Designing a minibinder against a TOBE domain-containing protein

The surface this binder covered was built around a beta strand with a backbone edge available for pairing. Methionines and other nonpolar side chains lay along the sheet, with helices and loops on either side. It belonged to a TOBE domain-containing protein from Pseudomonadota, and the sequence used may represent just one domain.

Target sequence: MSVPPASLLPRLSARPFSAHDQVEAMTLAERVMVMNKGVVEQIGTPVDVYERPASQFVAAFIGAPAMNLLKGQFSSDGSRFDLDASHALPLSDTKPKWANRPVVLGIRPEHIQLSCREQGGIPLRVDTLEMLGADNLAHGRIGDTPLVVRLAHSERPQPGSTLWLHLPSDALHFFDSTHGKRLE

The starting binder, 70 residues long: EKLILIDEENKYPGSILNKKGRAVPVEKIEDGYRLSVYDVETTELLNQVDIKAKDNDDLIEKVEKYAEEN

The structures and binding outcomes described here were all predictions, with no laboratory measurements behind them. In the starting model, the binder's first strand paired with target residues E30 to M35. A script made each candidate by swapping one or two residues in the parent, the best design up to that point.

The first candidate carried N10S, in a binder loop where the asparagine only grazed target P16. Predicted affinity was essentially unchanged. The serine settled against P16, while binder K2 lost a hydrogen bond to target E30 and binder E9 lost its contact with target K37. These small changes may have cancelled out, and the parent stayed.

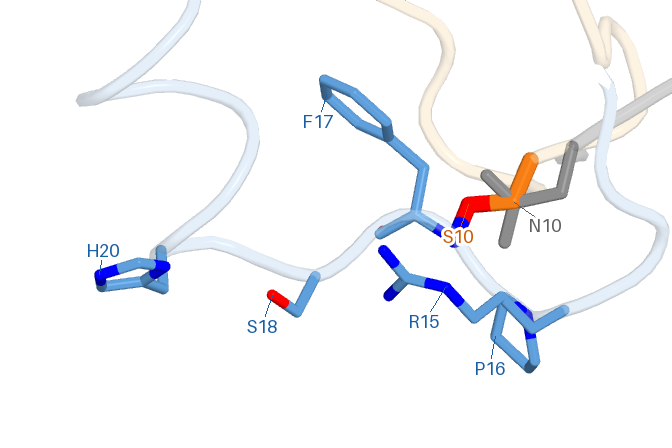
N10S near target R15, P16 and F17, with the old side chain in gray, the new one in orange and target residues in blue. Dashes in these pictures mark polar contacts in a single prediction; a bond that most other predictions lack is treated as absent in the text.

Next came E8N, in the same loop, where the glutamate had rested against target F61. This candidate was predicted to bind better and became the parent. The asparagine made a hydrogen bond to the backbone of target K37. That bond may have helped, as may the removal of a negative charge from beside an aromatic ring, where it would be partly shielded from water.

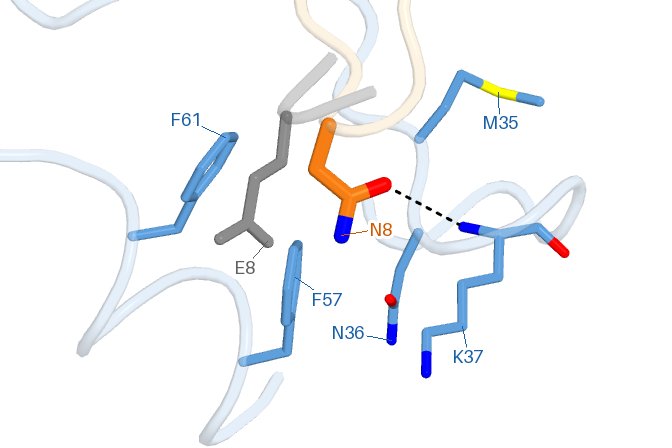
E8N with target M35, N36, K37, F57 and F61.

I6L and P25A were tried together. In the binder's first strand, I6 had touched target F17, A25, V32 and F61, while P25 in the third strand lay against target M33. The pair ranked higher and was carried forward. The leucine kept the backbone pairing and traded target F17 for Q22, the alanine still reached M33, and binder L3 gained a contact with M33 too. The sheets perhaps fitted together more comfortably, but neither swap could be credited alone.

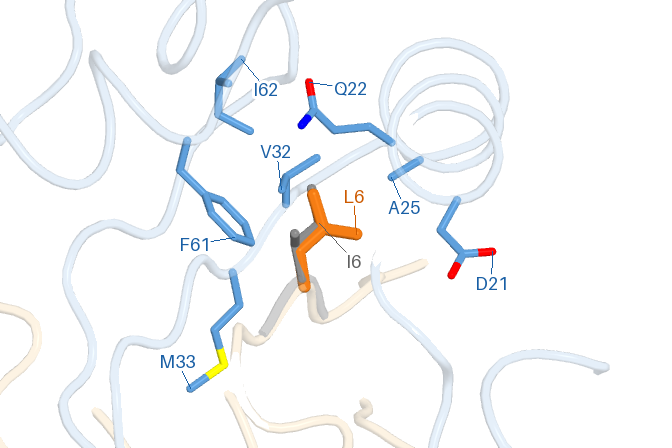
I6L among target Q22, A25, V32 and F61.

L6F put an aromatic ring in place of that leucine, which sat among target Q22, A25, V32 and F61. The candidate ranked level with the parent, so leucine stayed. Phenylalanine kept those contacts and added target I62. There was apparently room for a larger side chain, with no clear reward for filling it.

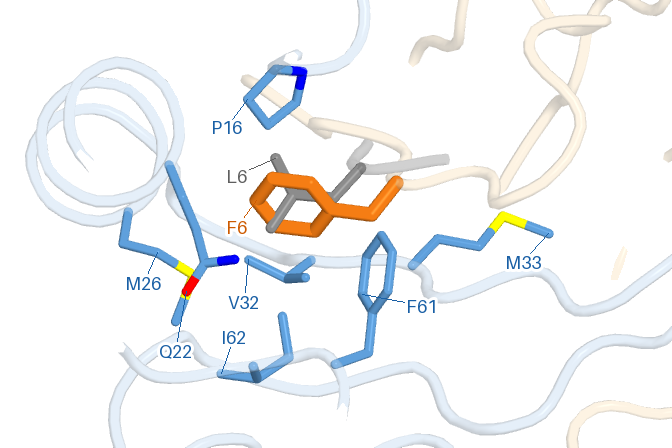
L6F with target Q22, V32, F61 and I62.

L3V shortened a side chain in the binder's first strand that had lain across target R31, V32 and M33. Predicted affinity was far lower, and the swap was dropped. No reliable bound arrangement emerged, leaving no new contacts to inspect. Valine generally suits strands, so the likelier problem was losing leucine's reach across the target's sheet.

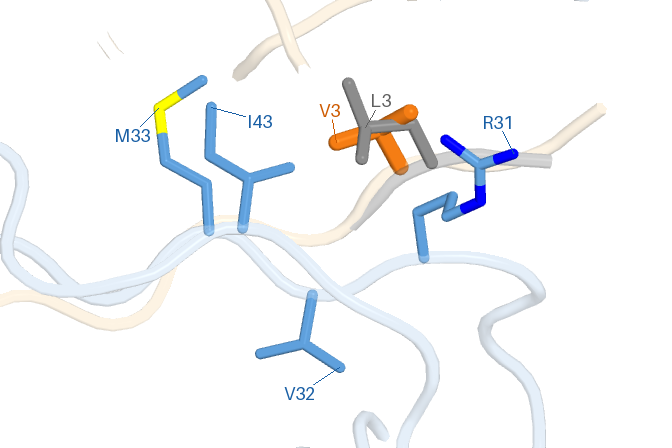
L3V beside target R31, V32, M33 and I43.

Another candidate combined Y12M with K28A. The loop tyrosine had leaned on target M35, whereas the third-strand lysine had no consistent target partner. It ranked far below the parent. The new methionine merely brushed target F17, and the alanine stayed out of contact. Losing the ring against M35 was a plausible cause, although K28A could have affected the binder's own fold.

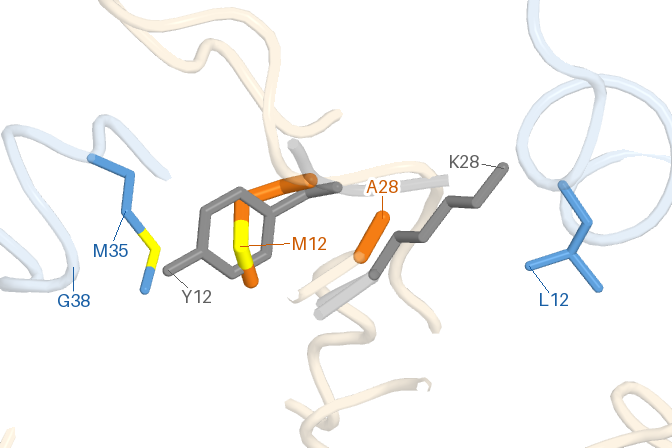
Y12M and K28A, shown with target L12, M35 and G38.

E9P and A25G changed a loop glutamate that touched target K37 and the binder alanine that touched target M33. The result was predicted to bind worse and was set aside. Both new residues made only glancing contact, and the binder shifted. Its E1 gained a salt bridge with target R31, but its L3 and Y38 came off target M33 and its Y12 came off target M35. Proline restricts a backbone and glycine loosens one, so either could have disturbed the packing over the methionines.

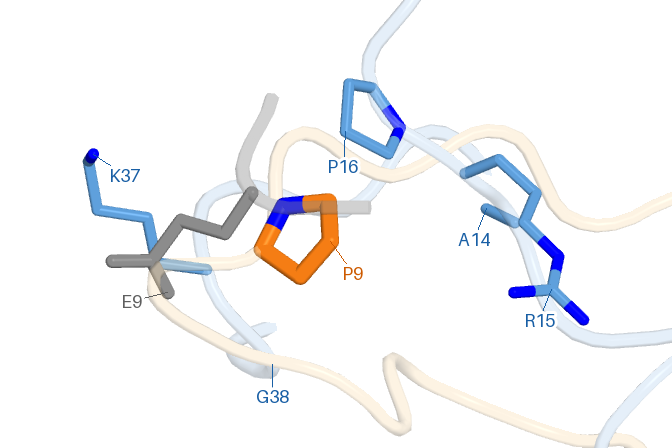
E9P near target P16, K37 and G38.

I4L was paired with E9Y. Binder I4 had nestled against target A25, L28 and A29 while its backbone bonded to R31 and M33, and binder E9 had touched target K37. This candidate ranked far lower. It could not be placed on the target with confidence. Isoleucine's branched, strand-favoring shape may have mattered, but the bulky tyrosine could equally have been responsible.

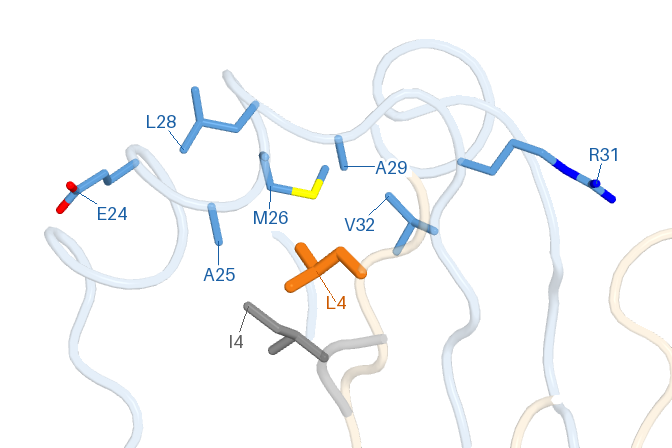
I4L with target A25, L28, A29 and R31.

L6Y and N8F introduced two aromatic rings. The leucine had contacted target Q22, A25, V32 and F61, and the asparagine had hydrogen-bonded to target N36 and K37 while touching F57 and F61. Predicted affinity fell far below the parent's, and no convincing complex formed. Since phenylalanine alone had been tolerated at binder position 6, the trouble may have been a buried tyrosine hydroxyl, the ring at position 8, or crowding between them.

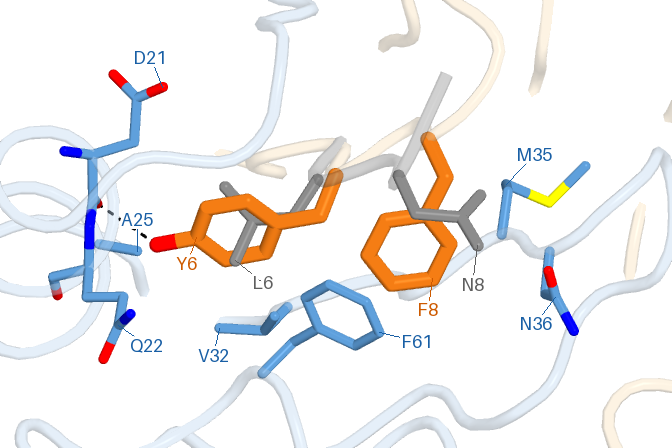
L6Y and N8F with target Q22, V32, N36 and F61.

In the binder's loop, E9Q and N10L replaced the glutamate beside target K37 and an asparagine that, in this parent, hydrogen-bonded to the backbone of target A14. The pair was predicted to bind far worse and was discarded. Its position on the target was unresolved. Leucine's side chain cannot make that hydrogen bond, and glutamine offers the lysine no opposite charge, so either loss might have contributed.

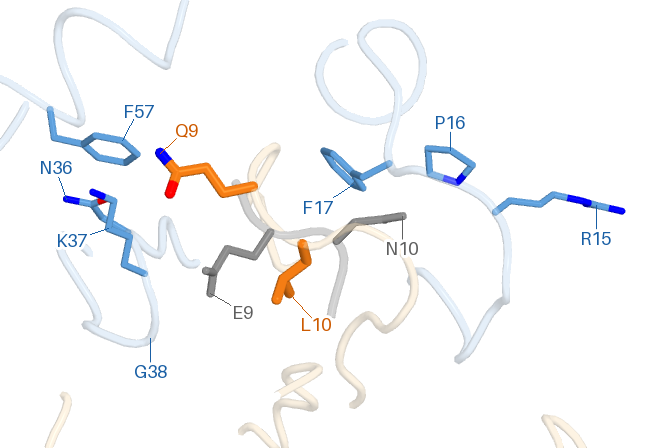
E9Q and N10L near target R15, P16, K37 and G38.

D7S and P13A followed. The aspartate, at the end of the first strand, had rested on target M35, and the second-strand proline had skimmed target P10, R11 and L12. Predicted affinity was higher, making this the new parent. The serine formed a backbone-to-backbone hydrogen bond with target F17, while the alanine made little contact. Binder L5 also reached target A14, binder A23 met target M33, and binder E9 bonded to the backbone of target G38. Together the swaps may have let the binder settle closer, though their separate effects were unknown.

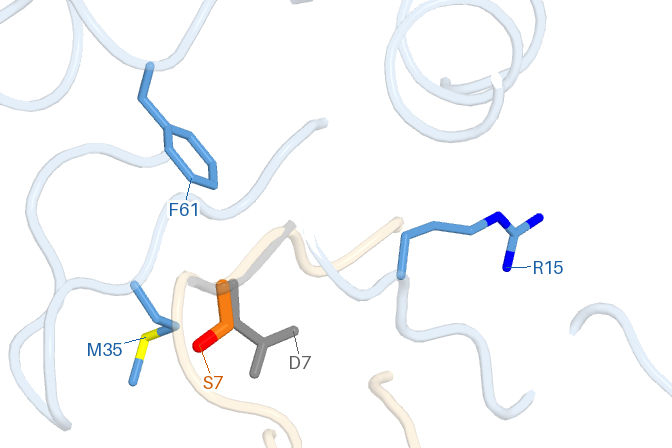
D7S with target R15, M35 and F61.

From there, L6M and S15D altered the leucine, now against target A25 and V32, and a second-strand serine bonded to the backbone of target S13. The candidate ranked far lower. The methionine reached additional target residues, Q22, M26, F61 and I62, but the aspartate lost the serine's bond. The binder moved, and its L5 and N8 lost contacts with target A14, N36 and K37. Either the longer side chain or the new charge could have displaced it, and broader contact at one position did not compensate.

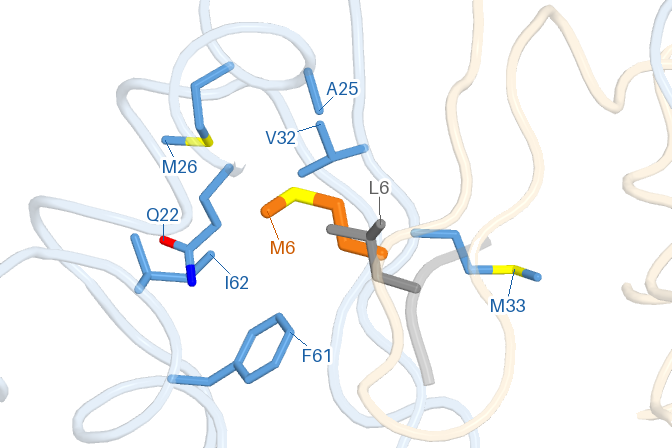
L6M among target Q22, M26, V32, F61 and I62.

I16M came with V40T. Binder I16, in the second strand, had no lasting target contact, and binder V40, in a loop, touched target I43. Predicted binding held steady, and the parent was retained. The methionine reached target L12, while binder L5 slipped off target A14. Threonine kept the I43 contact, probably because its shape resembles valine's.

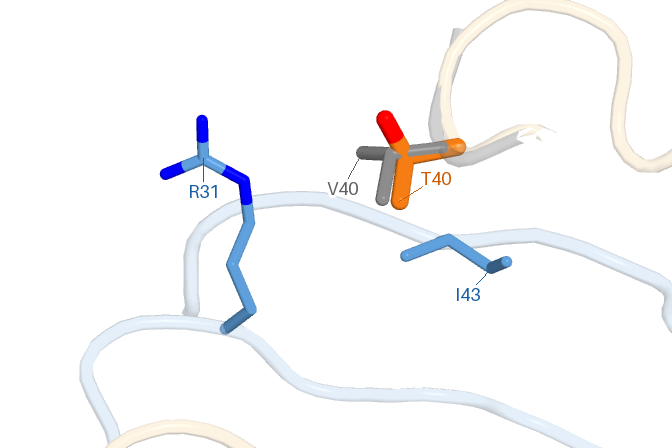
V40T beside target R31 and I43.

V40T was then combined with S15A, again replacing the valine beside target I43 and this time removing the serine bonded to target S13. The ranking was about the same, so neither swap was kept. Threonine again met I43, and the alanine lay only loosely near target R11, L12, S13 and M33. The serine's hydrogen bond therefore seemed dispensable, making its loss alone an unlikely explanation for the earlier result with S15D.

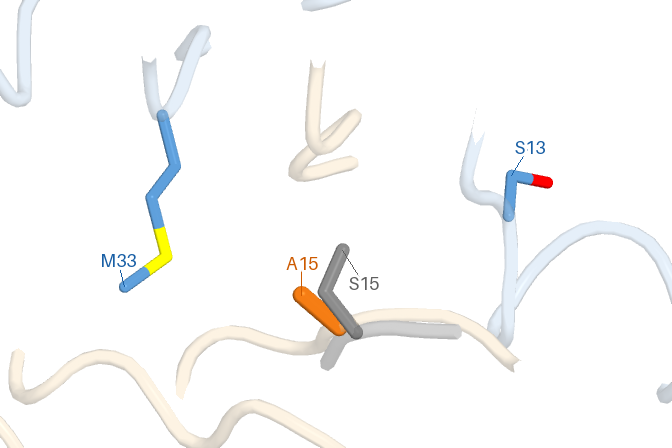
S15A with target S13 and M33.

L5F and L6V changed neighbors in the binder's first strand. L5 had touched target A14, M33 and M35, and L6 had faced target A25 and V32. Predicted affinity was far lower, with no dependable placement of the binder. A larger side chain on one face of the strand and a shorter one on the other may have spoiled the pairing, though either might have sufficed.

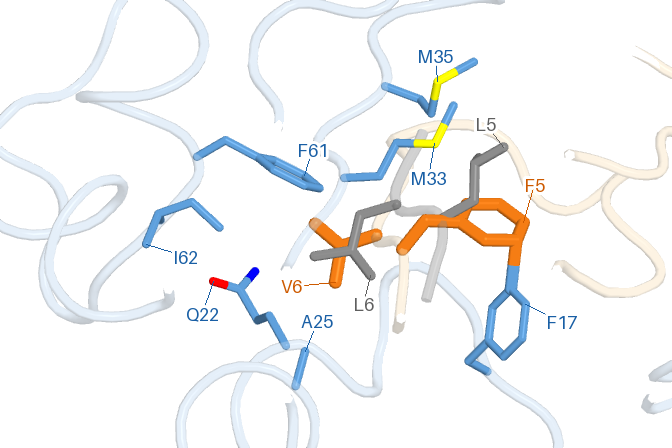
L5F and L6V with target A25, M33, M35 and F61.

N8K and I60T replaced the loop asparagine, which bonded to target N36 and K37 and touched F57, and a helix isoleucine resting on target L12. This candidate was predicted to bind about as well as the parent, which stayed. The lysine lay against target F57 and F61, while the threonine scarcely reached L12. Lysine's long hydrocarbon stem may have made up for the lost hydrogen bonds, suggesting that binder position 8 could be filled in more than one way.

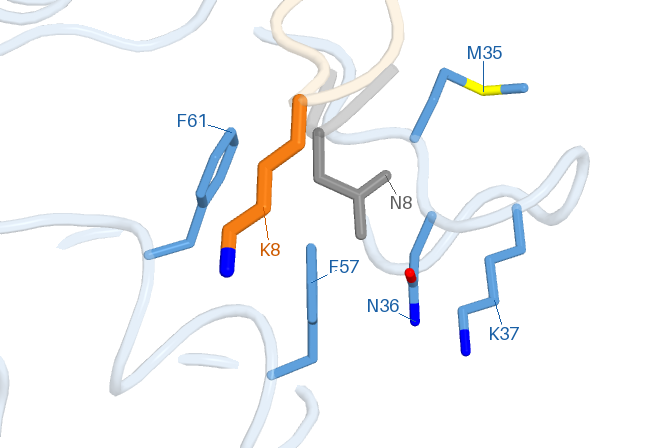
N8K near target N36, K37, F57 and F61.

L5N and I60R put polar residues in place of the leucine against target A14, M33 and M35 and the isoleucine against target L12. The pair ranked far lower, and the binder shifted. The asparagine still touched both methionines but not A14, and the arginine found no stable partner. Because threonine had been tolerated at binder position 60, a polar amide among the methionines was the likelier culprit, although arginine could not be cleared.

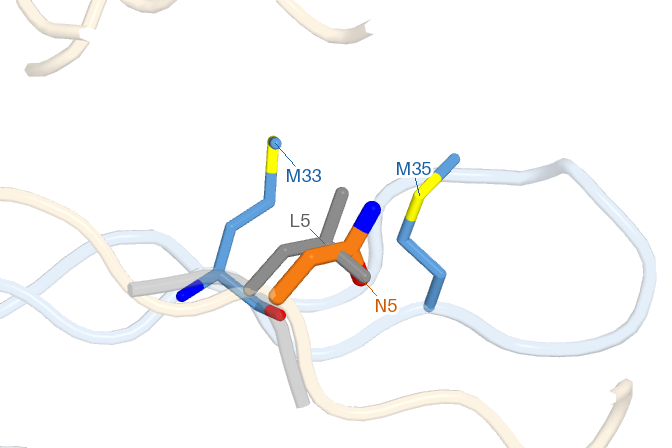
L5N beside target M33 and M35, with the old binder laid onto the new pose.

E1Y and I4V changed the binder's first residue, which sat against the similarly charged target E30, and the isoleucine against target A25 and A29. Predicted affinity barely moved, and the parent stood. The tyrosine touched target L28 and made a backbone bond with E30, while binder K2 lost its own bond there. Valine preserved the isoleucine's contacts, consistent with this site suiting side chains that branch close to the backbone.

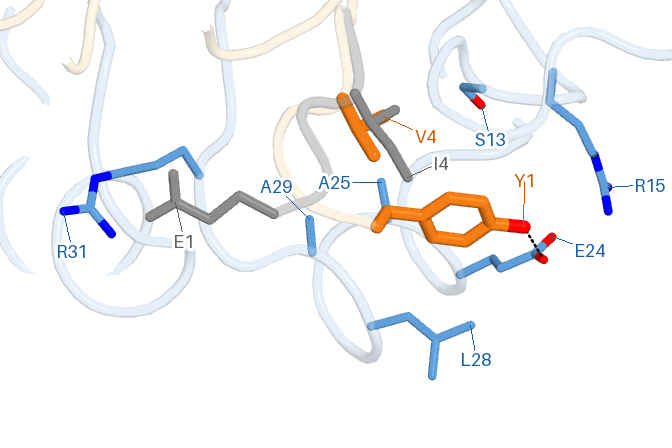
E1Y and I4V with target A25, L28, A29 and R31.

The best design overall was the candidate that added D7S and P13A to the earlier E8N, I6L and P25A. It ranked far higher than the start, and its interface was predicted with confidence.

Final sequence: EKLILLSNENKYAGSILNKKGRAVAVEKIEDGYRLSVYDVETTELLNQVDIKAKDNDDLIEKVEKYAEEN

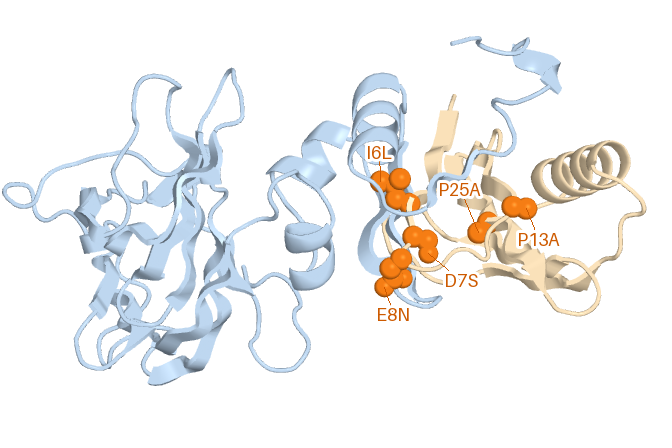
The whole final complex, with the target in pale blue, the binder in pale orange and side chains that differ from the start as orange spheres.

The predictions favored a binder whose first strand paired with target E30 to M35 through the backbones of binder positions 2, 4 and 6, with nonpolar side chains on both faces. On one face, that meant leucines at positions 3 and 5 over the target's sheet and its methionines. On the other, it meant isoleucine or valine at position 4 and leucine or phenylalanine at position 6, both near target A25. Binder Y12 and Y38 and the alanines at positions 23 and 25 completed the cover over target M33 and M35.

Around that core, the favored design had serine at binder position 7 together with alanine at 13, and asparagine rather than glutamate at 8, where lysine also appeared acceptable. Binder positions 1, 15, 40 and 60 tolerated some change. The clearest thing to avoid was shortening leucine 3 to valine. With less certainty, because the swaps came in pairs, the predictions also disfavored a polar or aromatic residue at position 5, replacing tyrosine 12 or glutamate 9, glycine at 25, and rings at both 6 and 8. Extra contacts alone did not raise predicted affinity, and every candidate that shifted the binder on the target ranked lower.